An antibody against ribosomal protein bL21

A tryptophan, the only one in large ribosomal subunit protein bL21, sits in a binding site otherwise rich in acidic side chains. The binder is an antibody Fv. All structures and effects described here come from a structural model and are plausible predictions, untested by experiment.

Target sequence: MYAVFQSGGKQHRVAEGQTVRLEKIEVAPGESVEFGDILMVSNGEDVKIGTPFVSGGKVTAEVVTHGRGEKVKIVKFRRRKHSRTQMGHRQWFTEVKITGISA

Starting antibody: VH: QVQLQQSGAELVRPGASVTLSCKASGYDFIEYYVHWVKQTPVHGLEWIGTISLRHSMRAYNQKFKGKAILTAGKSSSTAYMELRSLTSEDSAVYYCTGKQDDEEYWGQGTLVTVSA VL: DVVMTQTPLSLPVSLGDQASISCRSSQSLDSSDGFTELHWYLQKPGQSPNLLIYKVSNRASGVPDRFSGSGSGTDFTLKISRVEAEDLGVYFCSQSNKSPPTFGGGTKLEIK

A model of the two together, with the target as the first chain:
């Protein structure tokens, strides 16, 4: 069973028990969160497609941690020593564990 | 200038439901969070839950799950909290609050009185 | 839940005194992202709470520099170097490092 949900303008394909990195959510680790914008839910041959969202669809997750991603290095026609001075856009992320999918 | 304007005081009977509103102006409600907080003399300040339109998500304090239901209207820039199956324990002042640009904003509070 | 214990519950002062309010958490508020989400609020009579100090030691906009916050781990302190009449009310600490976010029980700052 898997679902596709929309959060922060991005779509995430998930299954129960999966750990997923999302755009940072300002909720403390250990908290249960609910995502309501469910584009589809698939349970074997039983597929529900939203128009645009599945009615009654919900993905629940537990916040595991917050963190910062690796710095993004921009490759340019500069010597390697200059690439270390690039503004590293570390994206804050929230890691969640999917605890439930329903529709 | 940011303002969170809450709906007026409610006097309700046990077993009923009530919906409180929190209208934002100057606050980018779509991009930020709205938190709901309960205040009573006995328990002090308690976080109820949080809603975000940007993330399409809700989070609830387990204590209030099933009691409180958070929704929001994007076009009206209004957050809503429904309180279900009211009892005297639900009599409180309820605040909405949010943060933008390192500033934190609180609504003025809504008094809910549950009385037979 | 993380219990936030404030002491004292009531703090009578004379204007111009220094005041110190303690907030102790039942669990460490250290975080993997390096931020301690320990905040202080002042609720003046008849008003909603207002943010005073965020992330242990940062003054919110418009908060006079006579207010300062400090601490780490489980022990946090709010100090007022010279109490003024506008500072009277109830002070709350809060944490949002661990679910659910929780508040201290409050410390009432009042005139002797």
């Amino acid at each position: 069973m898997y679902a596709v949900f929309q959060s922060g303008g991005k779509q995430h394909r998930v299954a129960e028990g999966q750990t997923v990195r999302l755009e940072k959510i300002e909720v403390a680790p250990g908290e249960s969160v609910e995502f309501g914008d469910i584009l589809m839910v698939s349970n074997g041959e039983d597929v529900k497609i939203g128009t645009p969202f599945v009615s009654g669809g919900k993905v629940t997750a537990e916040v595991v941690t917050h963190g910062r991603g690796e710095k993004v290095k921009i490759v340019k026609f500069r010597r390697r020593k200059h690439s270390r001075t690039q503004m590293g856009h570390r994206q804050w992320f929230t890691e969640v564990k999917i605890t439930g999918i329903s529709a | 200038q940011v303002q969170l304007q809450q709906s007026g005081a409610e006097l309700v009977r046990p077993g009923a439901s009530v919906t409180l509103s929190c209208k934002a102006s100057g606050y980018d409600f779509i991009e930020y969070y709205v938190h709901w907080v309960k205040q009573t003399p006995v328990h002090g300040l308690e976080w109820i839950g949080t809603i975000s339109l940007r993330h399409s998500m809700r989070a609830y304090n387990q204590k209030f799950k099933g009691k409180a239901i958070l929704t929001a209207g994007k076009s009206s820039s209004t957050a809503y909290m429904e309180l279900r199956s009211l009892t005297s324990e639900d009599s409180a002042v309820y605040y909405c609050t949010g943060k933008q640009d390192d500033e934190e904003y609180w609504g003025q509070g809504t008094l809910v009185t549950v009385s037979a | 839940d993380v219990v936030m214990t404030q002491t004292p519950l009531s703090l009578p002062v004379s204007l111009g005194d220094q005041a110190s309010i303690s907030c102790r958490s039942s669990q460490s508020l250290d975080s993997s992202d390096g931020f301690t989400e320990l905040h202080w609020y002042l609720q003046k009579p008849g008003q909603s709470p207002n943010l005073l100090i965020y992330k242990v030691s940062n003054r919110a906009s418009g908060v006079p520099d006579r207010f300062s916050g400090s601490g780490s781990g489980t022990d946090f302190t709010l100090k007022i170097s010279r109490v003024e009449a506008e500072d009277l009310g109830v002070y709350f600490c809060s944490q949002s490092n661990k679910s659910p976010p929780t508040f201290g029980g409050g410390t009432k700052l009042e005139i002797k």

Numbering is sequential along each chain. Antibody residues are marked VH or VL, and unmarked residues belong to the target. Each variant is made from, and compared with, the parent, the best design so far.

VH Y33K + VL K98F replaces a CDR-H1 tyrosine that rests on I25 and E26 and hydrogen-bonds to the E26 backbone, along with a CDR-L3 lysine that grazes A28 and P29. The pair is predicted to destabilize the complex. The new lysine keeps the E26 contacts but loses I25, while the phenylalanine only brushes A28. An aromatic ring probably covers I25 better, although neither mutation is tested alone.

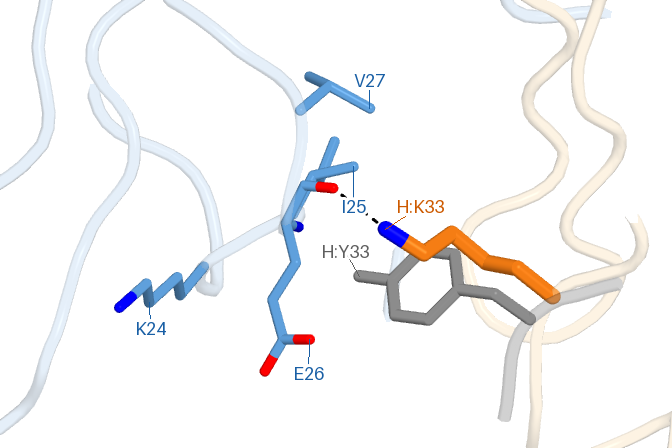
VH Y33K beside target K24, I25, E26 and V27, with the old side chain gray, the new one orange and the target blue. Dashes in these pictures mark polar contacts in a single prediction; the text counts only contacts that most of the models share.

VL N97D alters a CDR-L3 asparagine that just reaches A28 and P29. Predicted affinity is essentially unchanged, and the parent stays. Aspartate makes the same glancing contact, apparently too peripheral for its charge to matter.

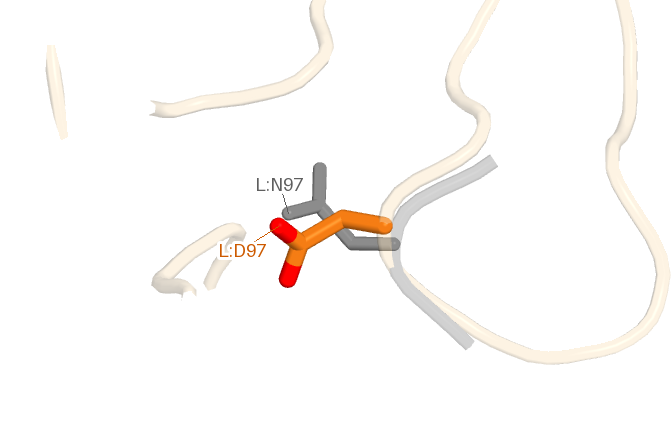
VL N97D, with no target residue near enough to draw.

VH S56Y + VH A59F enlarges two CDR-H2 residues. The serine pairs with the G36 backbone and both touches and hydrogen-bonds to D37; the alanine lies against V27 and V33. Predicted affinity is far lower. The model cannot place the antibody reliably, so the new contacts are unknown, but one or both rings may be too large.

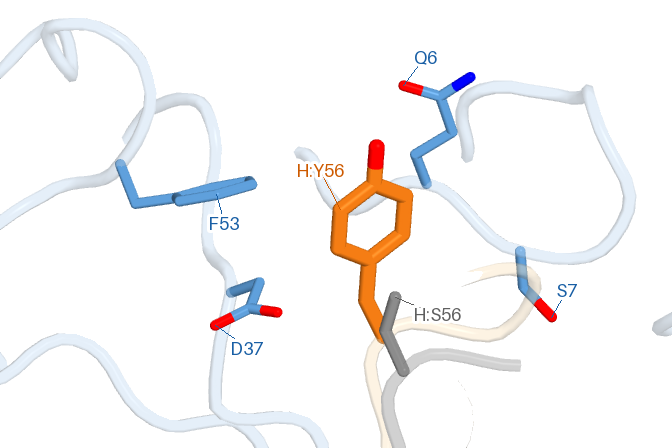
VH S56Y with target Q6, S7, D37 and F53.

VH S56R changes that same serine, the partner of G36 and D37, by itself. The mutation is predicted to destabilize the complex. Arginine reaches Q6 and forms a salt bridge with D37, yet the backbone bond to G36 disappears. Close main-chain pairing seems worth more here than an added ion pair.

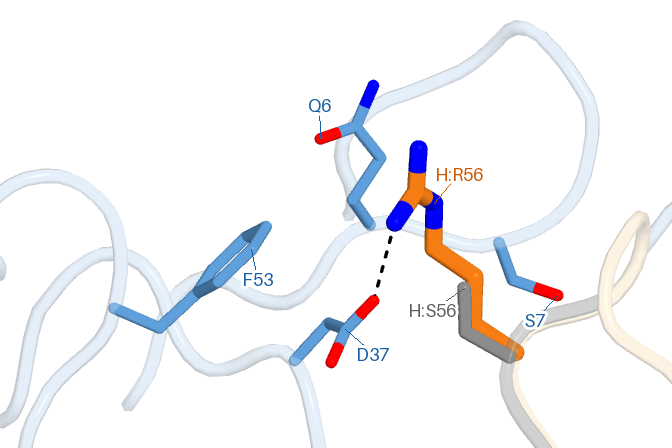
VH S56R with target Q6, S7, D37 and F53.

VH A59M + VL S99Y changes the alanine against V27 and V33 and a CDR-L3 serine that pairs with the P29 backbone, lies on G30 and E31, and hydrogen-bonds to E31. Predicted affinity is lower. Methionine keeps both valines and adds E31, but tyrosine retains only packing on E31, and framework VH W47 loses that glutamate. The added bulk may hold the antibody away from the turn at P29 and G30.

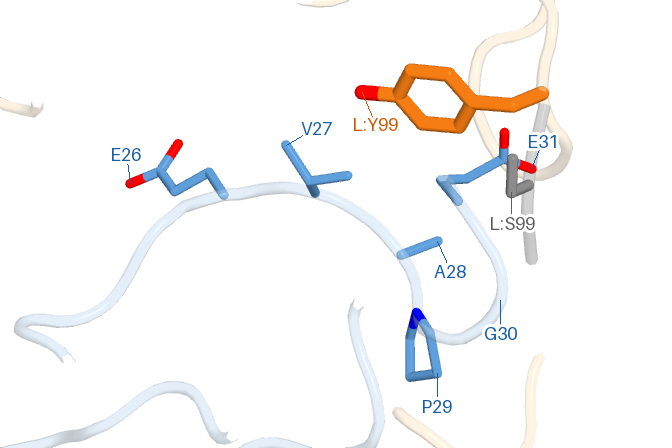
VL S99Y with target residues E26 through E31.

VH R58Q + VL D33S + VL S99D replaces a CDR-H2 arginine paired with the E34 backbone, a CDR-L1 aspartate resting on W92, and the serine at the turn. Together they are predicted to destabilize the complex. Glutamine preserves the backbone pairing, while VL S33 only skims W92. VL D99 loses the bonds to P29 and E31 and brings negative charge close to E31, a likely contributor.

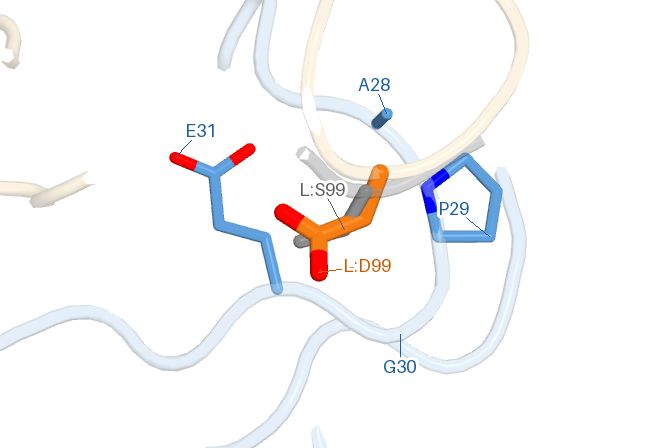
VL S99D with target A28, P29, G30 and E31.

VL S96D + VL S99F mutates a serine that grazes A28 and, again, the serine bonded to P29 and E31. This variant has lower predicted affinity. The aspartate remains marginal. Phenylalanine, like tyrosine, keeps only packing on E31, and VH W47 again loses its contact, suggesting that rings fit the turn poorly.

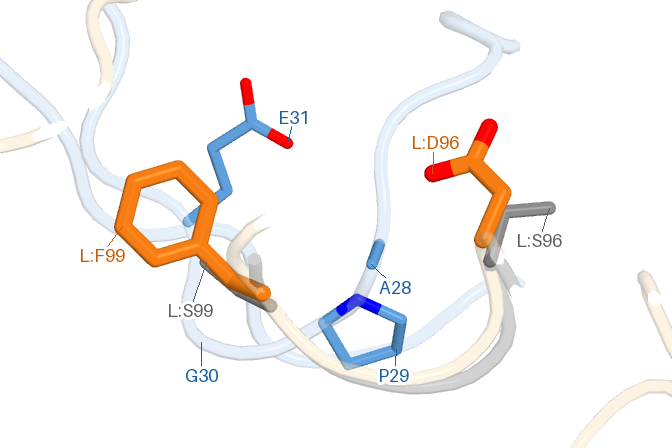
VL S96D + VL S99F with target A28, P29, G30 and E31.

VH R58S + VH A59G + VL N97K changes the arginine paired with E34, the alanine on V27 and V33, and the asparagine near A28 and P29. The combination is predicted to destabilize the complex. The E34 pairing survives and the lysine stays peripheral, but glycine gives up the packing on both valines. Losing the methyl group and loosening the backbone could be responsible, though the effects cannot be separated.

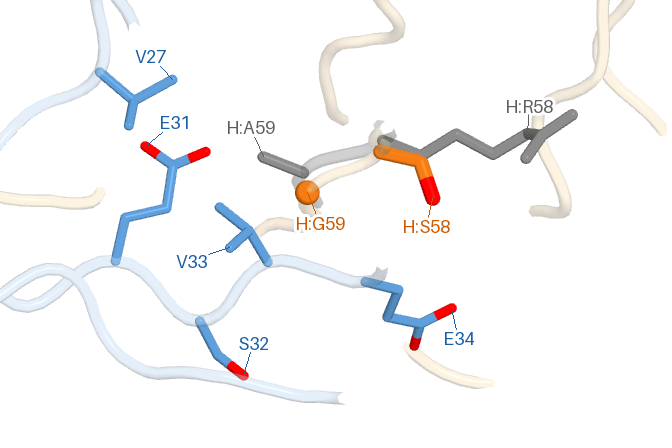
VH R58S + VH A59G with target V27, E31, S32, V33 and E34.

VH H55Y + VH S56A replaces the serine at G36 and D37 and the adjacent histidine, which touches E23 and I25 and hydrogen-bonds to S7 and the K24 backbone. Predicted affinity is higher, and this variant becomes the parent. Tyrosine loses the K24 bond but keeps the other contacts and adds G8. Alanine gives up the hydrogen bond to D37 while preserving the G36 pairing, and VH M57 now reaches V27. The pair probably seats CDR-H2 more snugly.

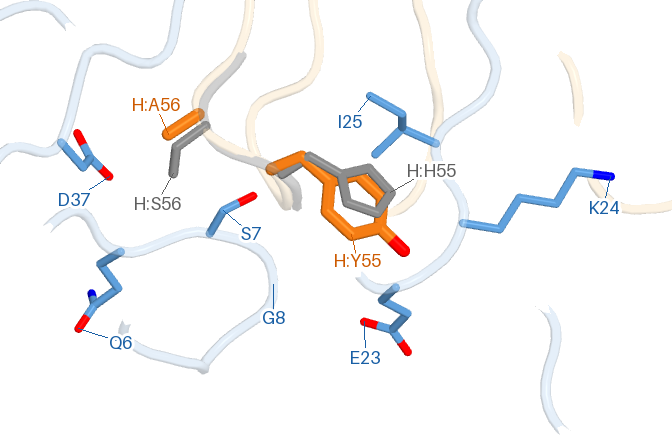
VH H55Y + VH S56A with target Q6, S7, G8, E23, K24, I25 and D37.

VH K99Y changes a CDR-H3 lysine that has no consistent target contact in this parent. It is predicted to destabilize the complex severely. Tyrosine finds no lasting partner either, and VL S99 loses its bond to P29. Direct contacts do not explain so large an effect; the lysine may support loop shape or offset nearby negative charge.

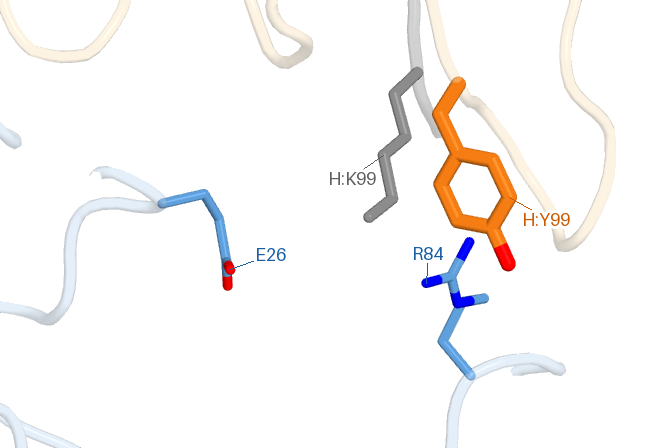
VH K99Y with target E26 and R84.

VL S99E mutates only the serine bonded to P29 and E31. Predicted affinity falls. Glutamate still lies on G30 and E31, but both hydrogen bonds are gone and the antibody shifts on the target. As with aspartate, repulsion from E31 probably adds to the cost of losing the backbone pairing.

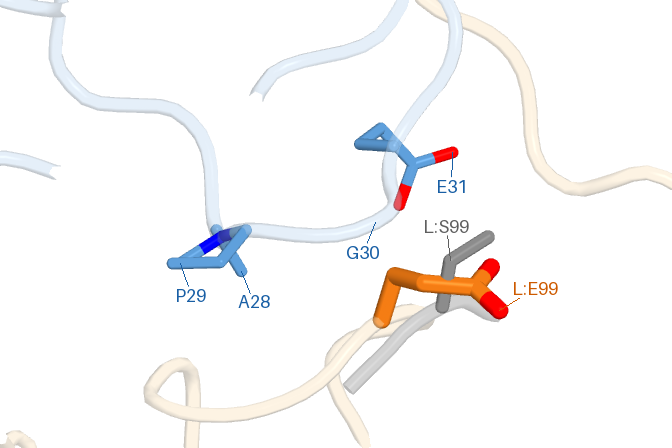
VL S99E with target A28, P29, G30 and E31.

VH R58I replaces the arginine whose main chain pairs with E34. The mutation is predicted to stabilize the complex and is carried forward. The pairing is unchanged and no new contact explains the gain. Isoleucine, being beta-branched, may favor the extended backbone needed to lie alongside a target strand.

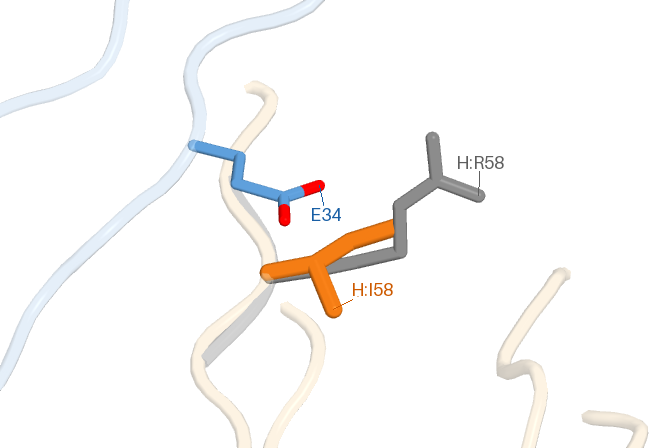
VH R58I with target E34.

VH R54K + VH Q100K + VL S99A changes a CDR-H2 arginine that pairs with the G8 backbone and forms a salt bridge with E23, a CDR-H3 glutamine without steady contacts, and the serine bonded to P29 and E31. Predicted affinity rises, making this the new parent. VH K54 keeps G8 but loses the salt bridge, and VH K100 has no steady partner. Alanine loses the E31 hydrogen bond but, unlike the larger replacements, retains the P29 pairing. A small side chain appears sufficient there, although no single mutation can be credited.

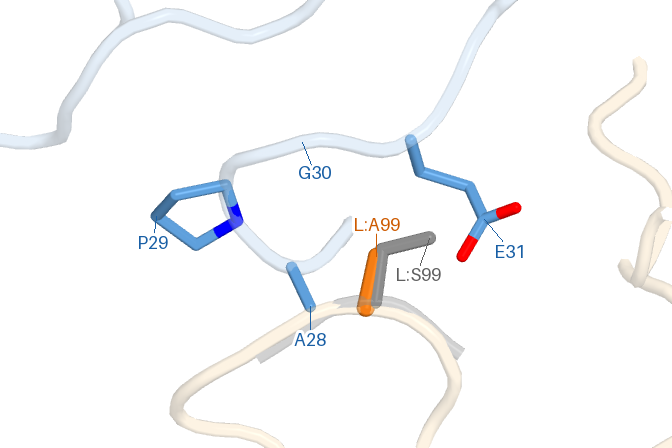
VL S99A with target A28, P29, G30 and E31.

VH I58L + VH K99N replaces the isoleucine paired with E34 and the CDR-H3 lysine, which in this parent forms a salt bridge with E26. The result is a much lower predicted affinity. Leucine maintains the backbone pairing, whereas asparagine scarcely reaches E26. Given the earlier tyrosine result, removing the lysine is the likelier cause, though leucine may contribute.

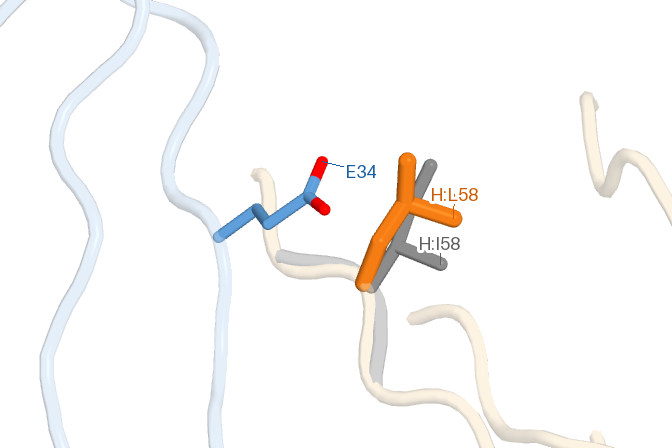
VH I58L with target E34.

VH D101G + VH D102H replaces two CDR-H3 aspartates that lack steady target contacts. Predicted affinity stays about the same, and the parent is kept. Neither new residue engages the target, suggesting that these charges matter little.

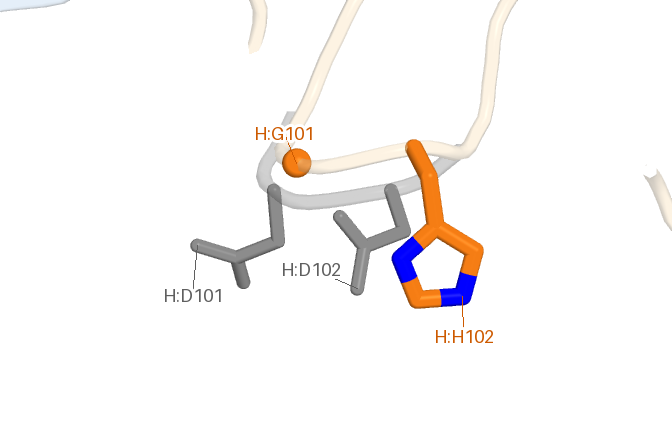
VH D101G + VH D102H, with no target residue near enough to draw.

The best design carries VH R54K + VH H55Y + VH S56A + VH R58I + VH Q100K + VL S99A. Its predicted affinity is far higher than that of the starting antibody, and its interface is modelled with confidence.

Final antibody: VH: QVQLQQSGAELVRPGASVTLSCKASGYDFIEYYVHWVKQTPVHGLEWIGTISLKYAMIAYNQKFKGKAILTAGKSSSTAYMELRSLTSEDSAVYYCTGKKDDEEYWGQGTLVTVSA VL: DVVMTQTPLSLPVSLGDQASISCRSSQSLDSSDGFTELHWYLQKPGQSPNLLIYKVSNRASGVPDRFSGSGSGTDFTLKISRVEAEDLGVYFCSQSNKAPPTFGGGTKLEIK

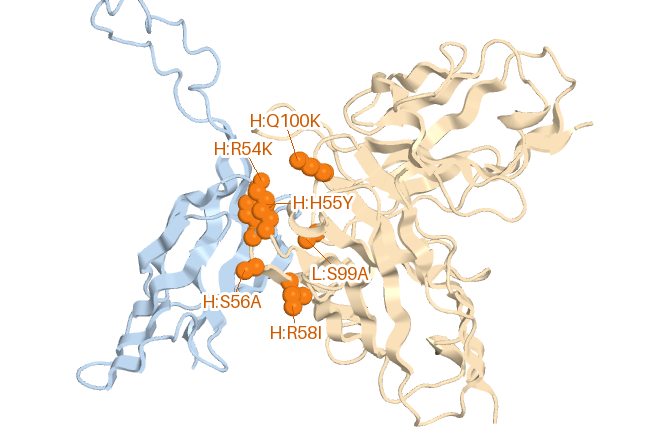
The final complex, with the target pale blue, the antibody pale orange and the mutated side chains as orange spheres.

On this target, the predictions favor main-chain pairing supported by well-sized side chains. CDR-H2 carries much of the interface, with VH K54, VH A56 and VH I58 bonding to the backbones of G8, G36 and E34. The favored pattern is a small residue at VH 56, isoleucine at VH 58 and alanine kept at VH 59. Tyrosines at VH 33 and VH 55 cover I25, the latter also hydrogen-bonding to E23, while VH M57 fits against I25, V27 and F35. Lysines at VH 99 and VH 65 meet E26 and E34, and VL F35 rests on W92. VL 99 is best kept small and uncharged, so that it can pair with P29. The predictions argue against bulk at VH 56, rings or acids at VL 99, and replacing VH K99, even in a model where it shows no steady contact.